The target was a YdhG-like domain-containing protein: MQKTKPKDIDEYISGFPKNIQDHLQEIRNTVKNAAPDATEAIKYDMPTFMLSGNLVHFAAFKNHIGFYPVPRNSDEFKEELSDFKGEKSTVQFSFDKPLPLDLIDRIVRYQVKKNLGK

The starting binder was a nanobody, numbered sequentially along its chain: EVQLVESGGGLVQPGRSLTLSCAASGFTFDDYAMGWYRQAPGKQRELVAAIAGKIAEYIDSVRGRFTISRDNAKNSIYLQMNSLRPEDTALYYCARRSGGFYDDENYGYWGQGTQVTVSS

Predicted structure:
Amino acid sequence: MQKTKPKDIDEYISGFPKNIQDHLQEIRNTVKNAAPDATEAIKYDMPTFMLSGNLVHFAAFKNHIGFYPVPRNSDEFKEELSDFKGEKSTVQFSFDKPLPLDLIDRIVRYQVKKNLGK
Amino acid sequence: EVQLVESGGGLVQPGRSLTLSCAASGFTFDDYAMGWYRQAPGKQRELVAAIAGKIAEYIDSVRGRFTISRDNAKNSIYLQMNSLRPEDTALYYCARRSGGFYDDENYGYWGQGTQVTVSS
């Protein structure tokens, strides 16, 4: 049977082992708290929060969670993000380390200001 | 049905460049993240680059040398491979990524692959 796109973040999360589900739910809750006016969606087969367009995406991979976008060239975040693998606007959070929920919260709040033109 | 067709592989000398193409059909291309994967002889298939909308991700060994891009009007993704090395020798696959699973090797939709061989 062919795999189908999850219809929402609940369905996406339900397809993983419990420990991965817990990680995904922690990120989801952190994003909700940082961006209470954002809505949930699935874009590019990934959990996505929307606020005046795409706000952030995240997804579980074999050994990490990917989170996008992140402001790697911002002076506020540049040094802190340099400890994490990823590209110019992406970051990987390894499953063998605690999720940096405070950093995620600050990134989401930064992206909210950017999307709202502040 | 879902079809992914890779092209552009070949035999090249170290330091040269190649551009891989993947033409997709049978699904709403714009709705999906896409990726390039490779499998060298005796090794497991590994992600090389992925793209979702405007956001691209690369493994460390290709960062700065490879660039993934997509053209939604042509239902295609590309992989520009510069400064090729012998360790880049592999069968390269285009894949539609599934967001419902964390196991990279179980995406369900792969092309036939295009061979890249980097040798003197």

All structures and effects on binding were computed, and none was tested by experiment.

The first mutant carried I55F in CDR2. The starting nanobody could not be placed reliably on the target, so I55 had no assignable partners. When this mutant was assessed, its predicted binding was on par with the parent's. The aromatic ring did not settle the placement, and isoleucine was retained.

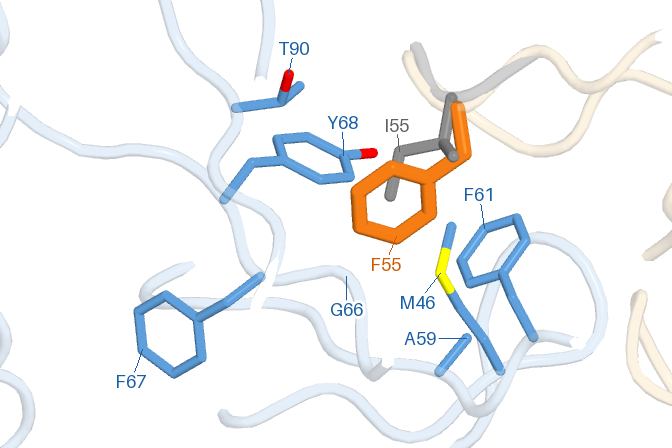
I55F is shown near target M46, F61 and Y68, with the old side chain gray, the new one orange and target residues blue. Throughout, dashed lines are the polar contacts of just the one model drawn; a bond that most other predictions lack is treated as absent in the text.

I55R/E57Y added a positive charge to CDR2 and removed a negative one, at positions with undefined contacts. The modeled association seemed to deteriorate. No dependable binding geometry emerged to explain why, and the pair was dropped.

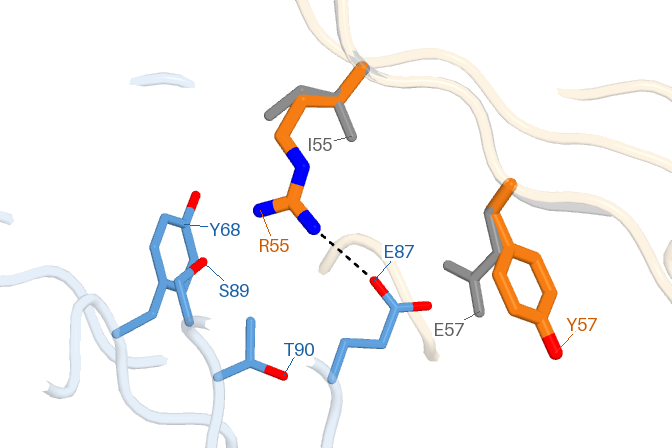
I55R/E57Y is shown with target Y68, E87, S89 and T90.

A52G/I55K removed a methyl group and installed a lysine in CDR2, again without known partners. Introducing the pair decreased predicted affinity. The mutant's orientation was uncertain, leaving the cause open, and neither substitution was kept.

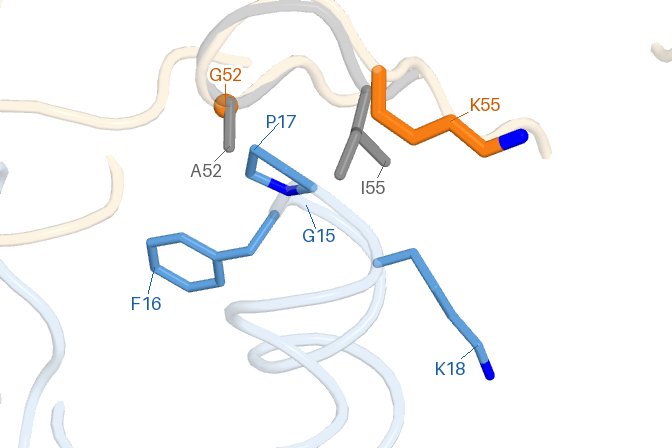
A52G/I55K is shown with target F16, P17 and K18.

D31I/I55R made an acidic CDR1 position hydrophobic and a hydrophobic CDR2 position basic; neither had defined contacts. The effect was a looser predicted hold, still without a reliable placement, and the parent stayed. Every mutant with a positive charge at 55 had now lost ground, although each carried a second substitution.

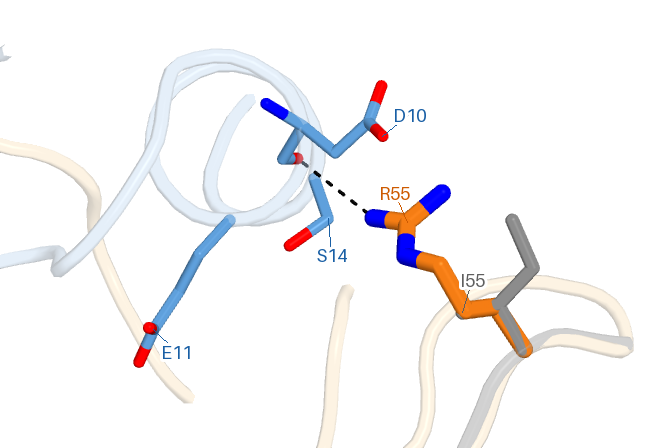
I55R is shown with target D10, E11 and S14.

A33D put a carboxylate in place of a small CDR1 side chain whose neighbors were unknown. Computed binding came out weaker than for the parent. Either size or charge could have been responsible, but the complex was too uncertain to tell. Alanine remained.

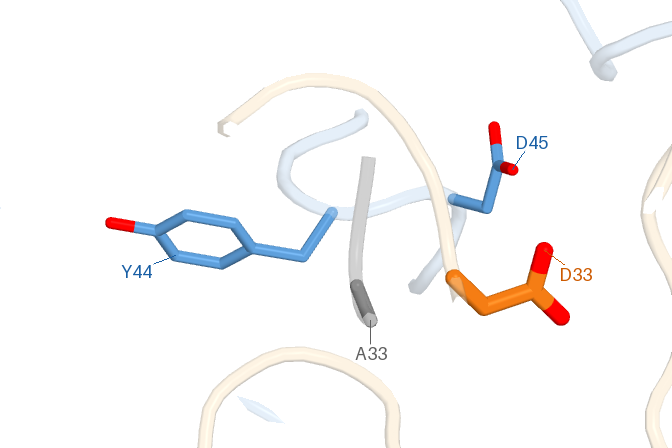
A33D is shown with target Y44 and D45.

R97L replaced an arginine with no assigned contacts at the start of CDR3. This mutant's predicted binding was about level with the parent's. Removing the charge left the placement unresolved, and the substitution was not adopted.

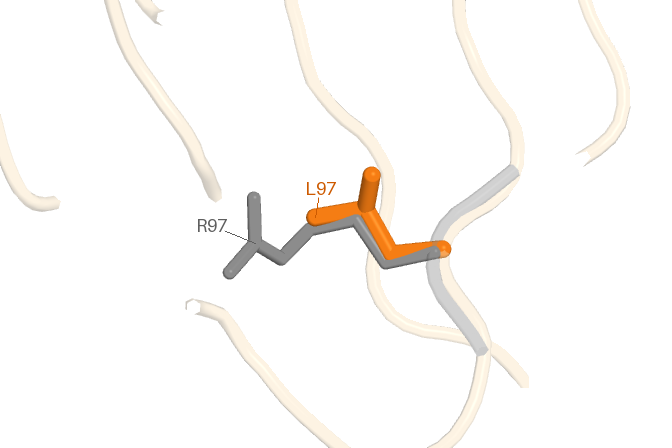
R97L is shown with no target residue close enough to draw.

I55L/F101W moved a side-chain branch in CDR2 and enlarged an aromatic ring in CDR3, where contacts were likewise undefined. The modeled association seemed to improve, and this mutant became the parent. The nanobody now had a definite orientation. Its L55 lay against target M46, F58, A59, F61, G66, Y68 and T90, while its W101 met target F16, P17, I20 and K62. Both side chains probably buried nonpolar surface, but because they arrived together, neither could take sole credit.

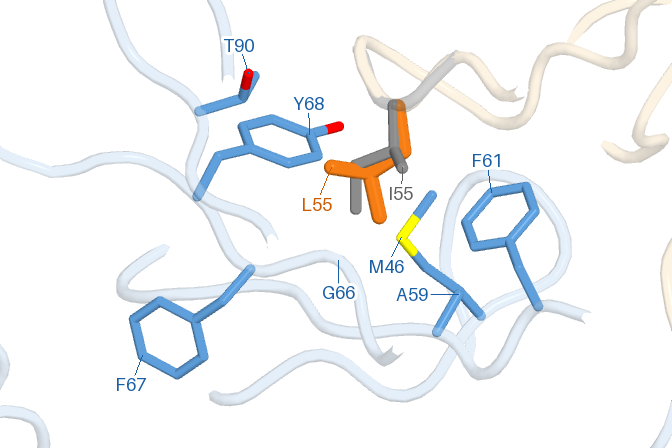
I55L is shown with target M46, F61, G66, Y68 and T90.

A33G/E57D shortened a residue each in CDR1 and CDR2. The backbone of A33 had hydrogen-bonded to target D45, and E57 had rested against target F61 and H64, hydrogen-bonding to the latter. The substitutions increased predicted affinity and were carried forward. G33 only grazed target Y44 and D45, while D57 stayed against F61 and H64 without the hydrogen bond. Lost bonds did not explain a gain, though smaller residues may have let the loops seat more comfortably.

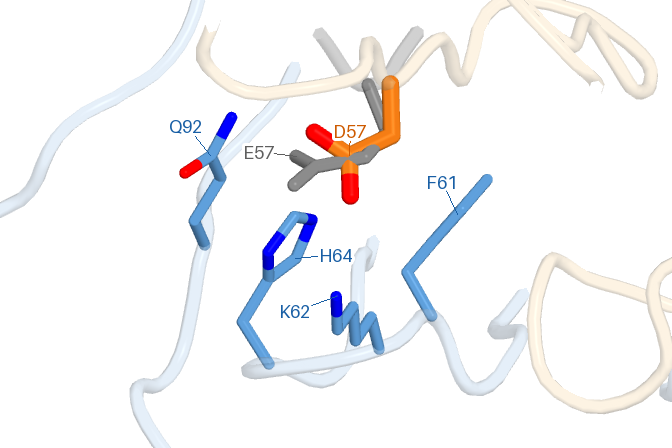
E57D is shown with target F61, K62, H64 and Q92.

G33H/D103T altered that lightly engaged glycine and a CDR3 aspartate that formed a salt bridge with target K3. The predicted hold became looser, and the parent was kept. H33 lay against target D45 with backbone and side-chain hydrogen bonds, and binder D31 gained a salt bridge to target K5, but T103 had no lasting contact. The lost charge pair, or bulk at 33, may have outweighed the new bonds.

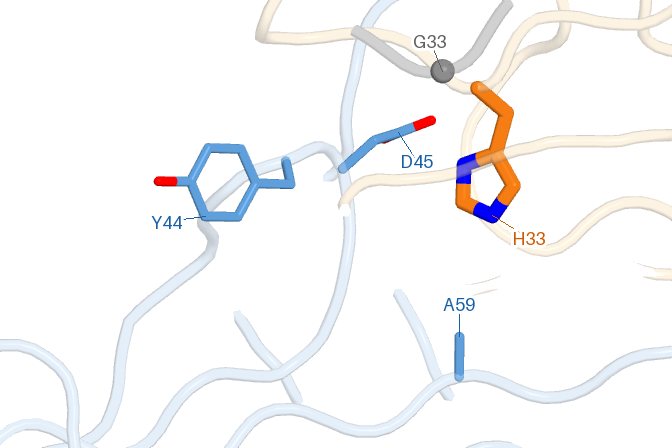
G33H is shown with target Y44, D45 and A59.

In D57L/Y102I, the outgoing aspartate had touched target F61 and H64, and the CDR3 tyrosine had covered target F16 and P17. Predicted binding came out weaker, so both were retained. L57 touched only F61, while I102 moved to target A59 and F61 and formed a main-chain hydrogen bond with A60. Binder S98, W101 and D103 gained contacts, but Y107 left target K3. CDR3 had apparently rearranged, perhaps without recovering what the tyrosine had supplied.

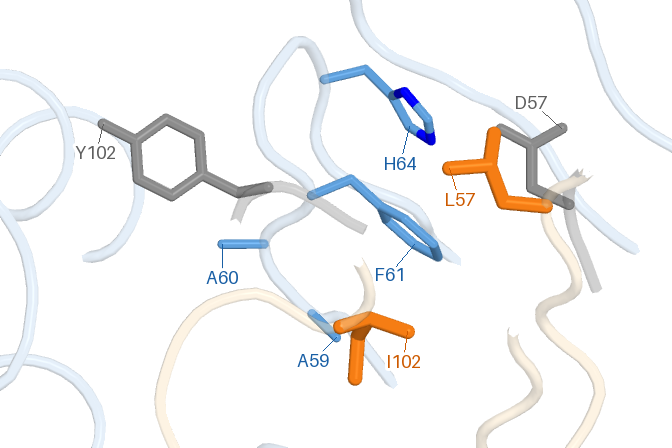
D57L/Y102I is shown with target A59, A60, F61 and H64.

K54I/S98T changed a CDR2 lysine, which lay against target Y68 and bonded to it through the backbone, and a CDR3 serine beside target K3. This mutant's computed binding was on par with the parent's, and it was set aside. I54 touched target Y68 and T90 without the hydrogen bond, and T98 reached target K3 and T4. Extra packing may have offset the lost bond.

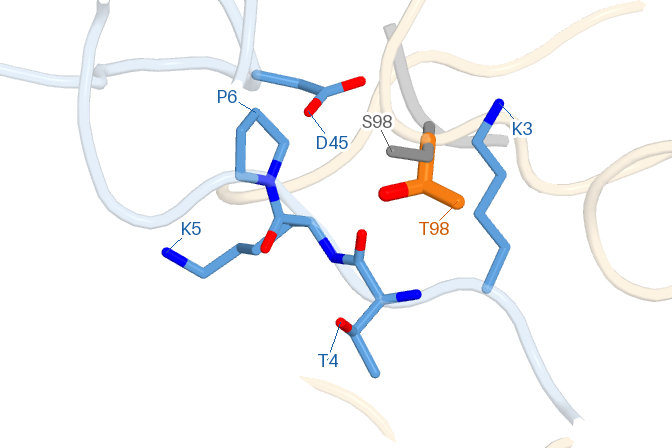
S98T is shown with target K3, T4 and K5.

Y107H/G108D altered the end of CDR3, where the tyrosine leaned on target K3 and the glycine had no persistent partner. The modeled association seemed to hold, and the parent stood. H107 scarcely reached K3, but D108 met target Q2, binder N106 hydrogen-bonded to K3, and binder D31 formed a salt bridge with target K5. This polar end of the target appeared to accept alternative sets of contacts.

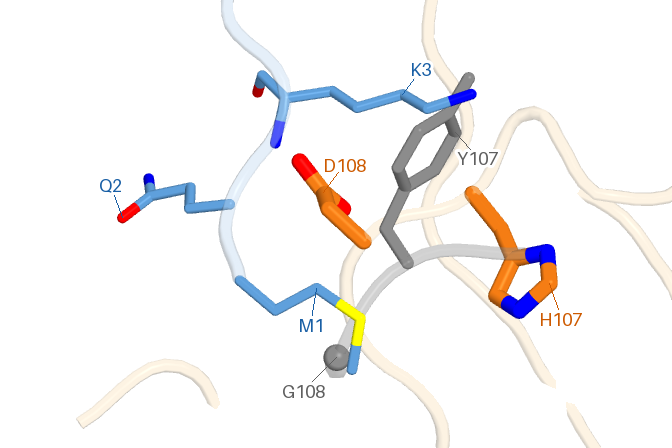
Y107H/G108D is shown with target M1, Q2 and K3.

L55R replaced the CDR2 leucine that sat against target F61, G66, Y68 and T90. Introducing it greatly decreased predicted affinity, and it was rejected. The nanobody could no longer be placed reliably. This single substitution isolated the importance of position 55: a long, charged side chain probably could not shed its water to lie on so nonpolar a patch.

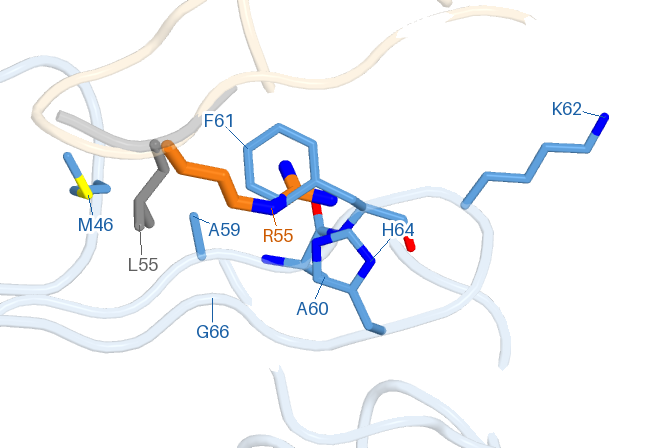
L55R is shown with target M46, A59, F61 and G66.

L55F/W101F put phenylalanine in place of both that leucine and the CDR3 tryptophan, which touched target F61 and K62 and shared a main-chain hydrogen bond with target A60. The predicted hold was far looser, with no dependable geometry, and the parent was kept. The same two phenylalanines had left the first mutant unplaced. A ring may have fitted poorly at 55, or the smaller ring at 101 may have covered too little.

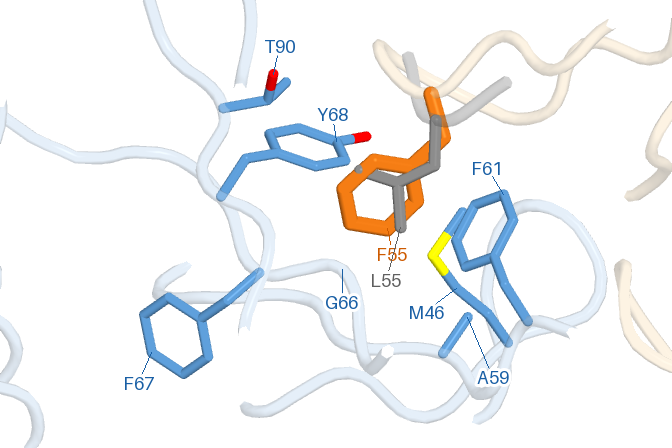
L55F is shown with target M46, F61, G66 and Y68.

K54Y/L55V changed adjacent CDR2 residues that both touched target Y68, with the leucine also reaching F61, G66 and T90. Computed binding came out much weaker than for the parent, and the pair was discarded. No contacts could be assigned. Valine may have been too short to fill the leucine's place, although the tyrosine could also have interfered.

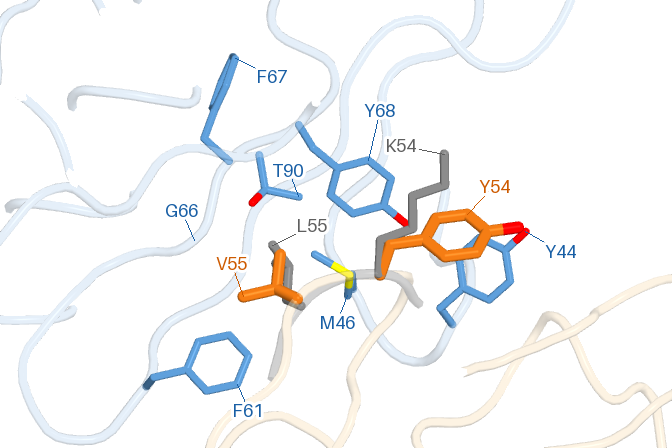
K54Y/L55V is shown with target Y44, F61, Y68 and T90.

Y107F removed the hydroxyl from the CDR3 tyrosine beside target K3. When assessed, its predicted binding roughly matched the parent's, and tyrosine stayed. F107 made no persistent contact, while binder Y102 gained one with target I20, which may have compensated.

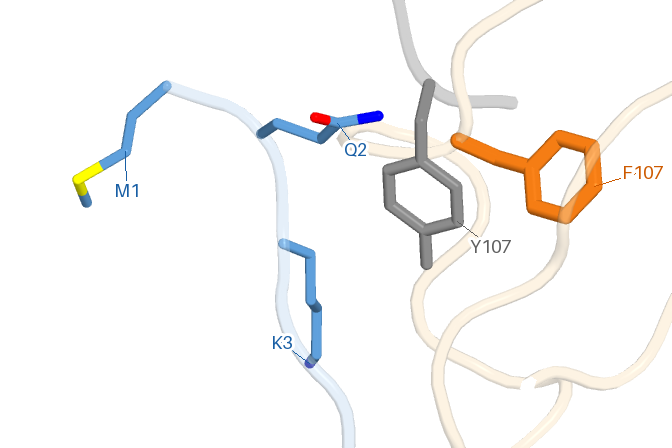
Y107F is shown with target M1, Q2 and K3.

G53E/L55V added an acidic side chain where CDR2 skimmed target Y44, M46 and Y68, and shortened the leucine lying on target F61, G66, Y68 and T90. The modeled association seemed to deteriorate sharply, and neither substitution was kept. The binding orientation became uncertain. Valine was suspect because both mutants containing it fared so poorly, but glutamate might also have crowded this largely nonpolar surface.

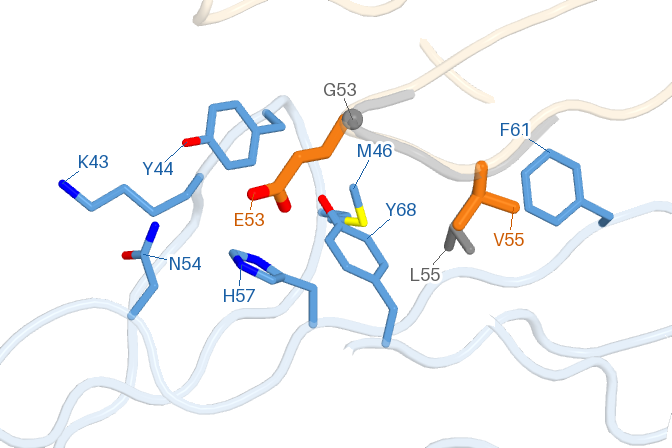
G53E/L55V is shown with target Y44, M46, F61 and Y68.

S98E placed a negative charge at the CDR3 position that rested on target K3. It decreased predicted affinity, so serine remained. E98 still touched K3 but formed no salt bridge. The carboxylate may have paid for partial burial without gaining a charge partner, despite the nearby lysine.

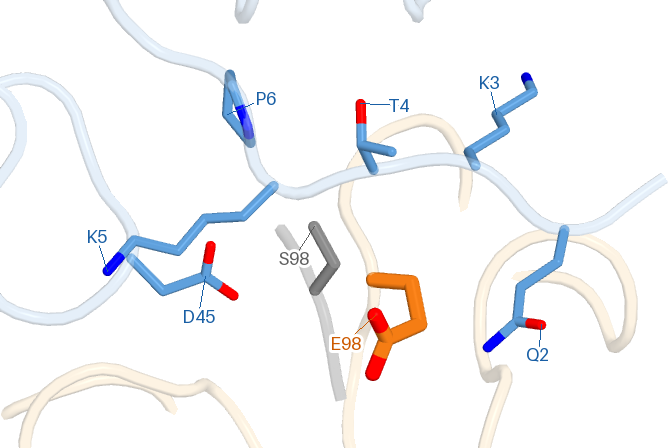
S98E is shown with target K3, K5 and D45.

R97K exchanged one basic residue for another in CDR3, where arginine only brushed target D45. The predicted hold became tighter, and the substitution was kept. K97 touched D45 just as lightly, while binder Y102 gained contact with I20 in a target helix. The slimmer side chain may have let the loop adjust, but the I20 contact had also appeared with Y107F without a net gain, so the contacts did not fully explain the result.

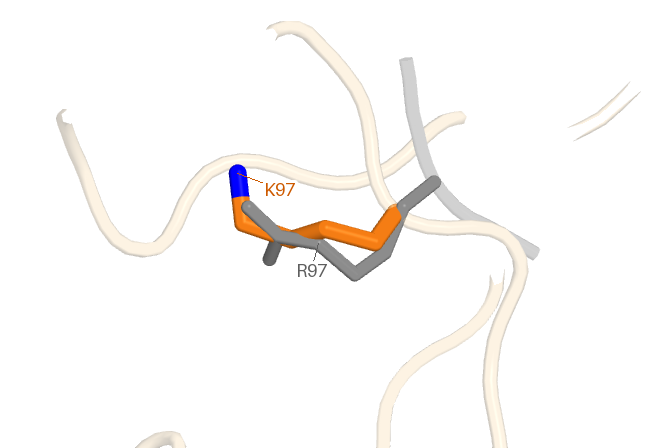
R97K is shown with no target residue within drawing range.

The best design carried A33G/I55L/E57D/R97K/F101W. Its predicted binding was far stronger than the starting nanobody's, and its interface was modeled with moderate confidence.

Its sequence was: EVQLVESGGGLVQPGRSLTLSCAASGFTFDDYGMGWYRQAPGKQRELVAAIAGKLADYIDSVRGRFTISRDNAKNSIYLQMNSLRPEDTALYYCARKSGGWYDDENYGYWGQGTQVTVSS

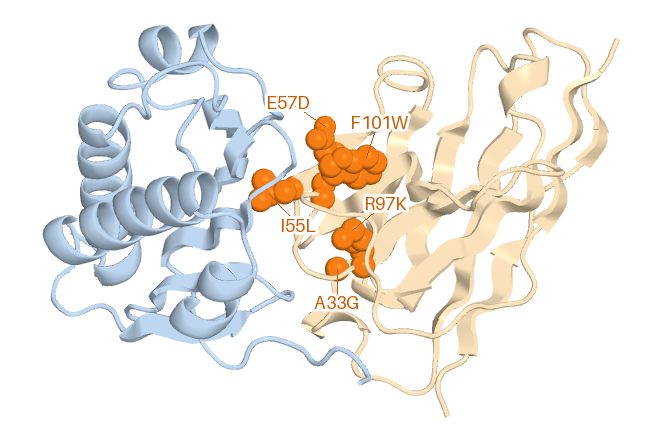
The whole final complex is shown with the target pale blue, the binder pale orange and the substituted side chains as orange spheres.

The predictions favored a binder that covered the target's nonpolar surface with both CDR2 and CDR3. Leucine at 55 lay on target strand residues M46, G66 and Y68 and on neighboring F61 and T90. It was flanked by binder K54 against target Y68 and the short D57 against target F61 and H64. In CDR3, large aromatics appeared suitable, with W101 on target F61 and K62 and Y102 on target F16, P17 and I20, although neither position was varied alone.

At the target's polar edge, the favored design offered hydrogen-bonding and charged groups. Binder D31 paired its backbone with that of target D45, Y32 rested on target K5, and E105 formed a salt bridge with target K3. Binder Y107 stretched along target Q2 to K5 and bonded to D45, though this position had tolerated other rings. The models also preferred lysine to arginine at 97, and were consistent with glycine at 33 and a small, neutral residue at 98. They argued most directly against arginine at 55, glutamate at 98 and aspartate at 33, and, from paired substitutions, against exchanging the leucine at 55 for valine or phenylalanine.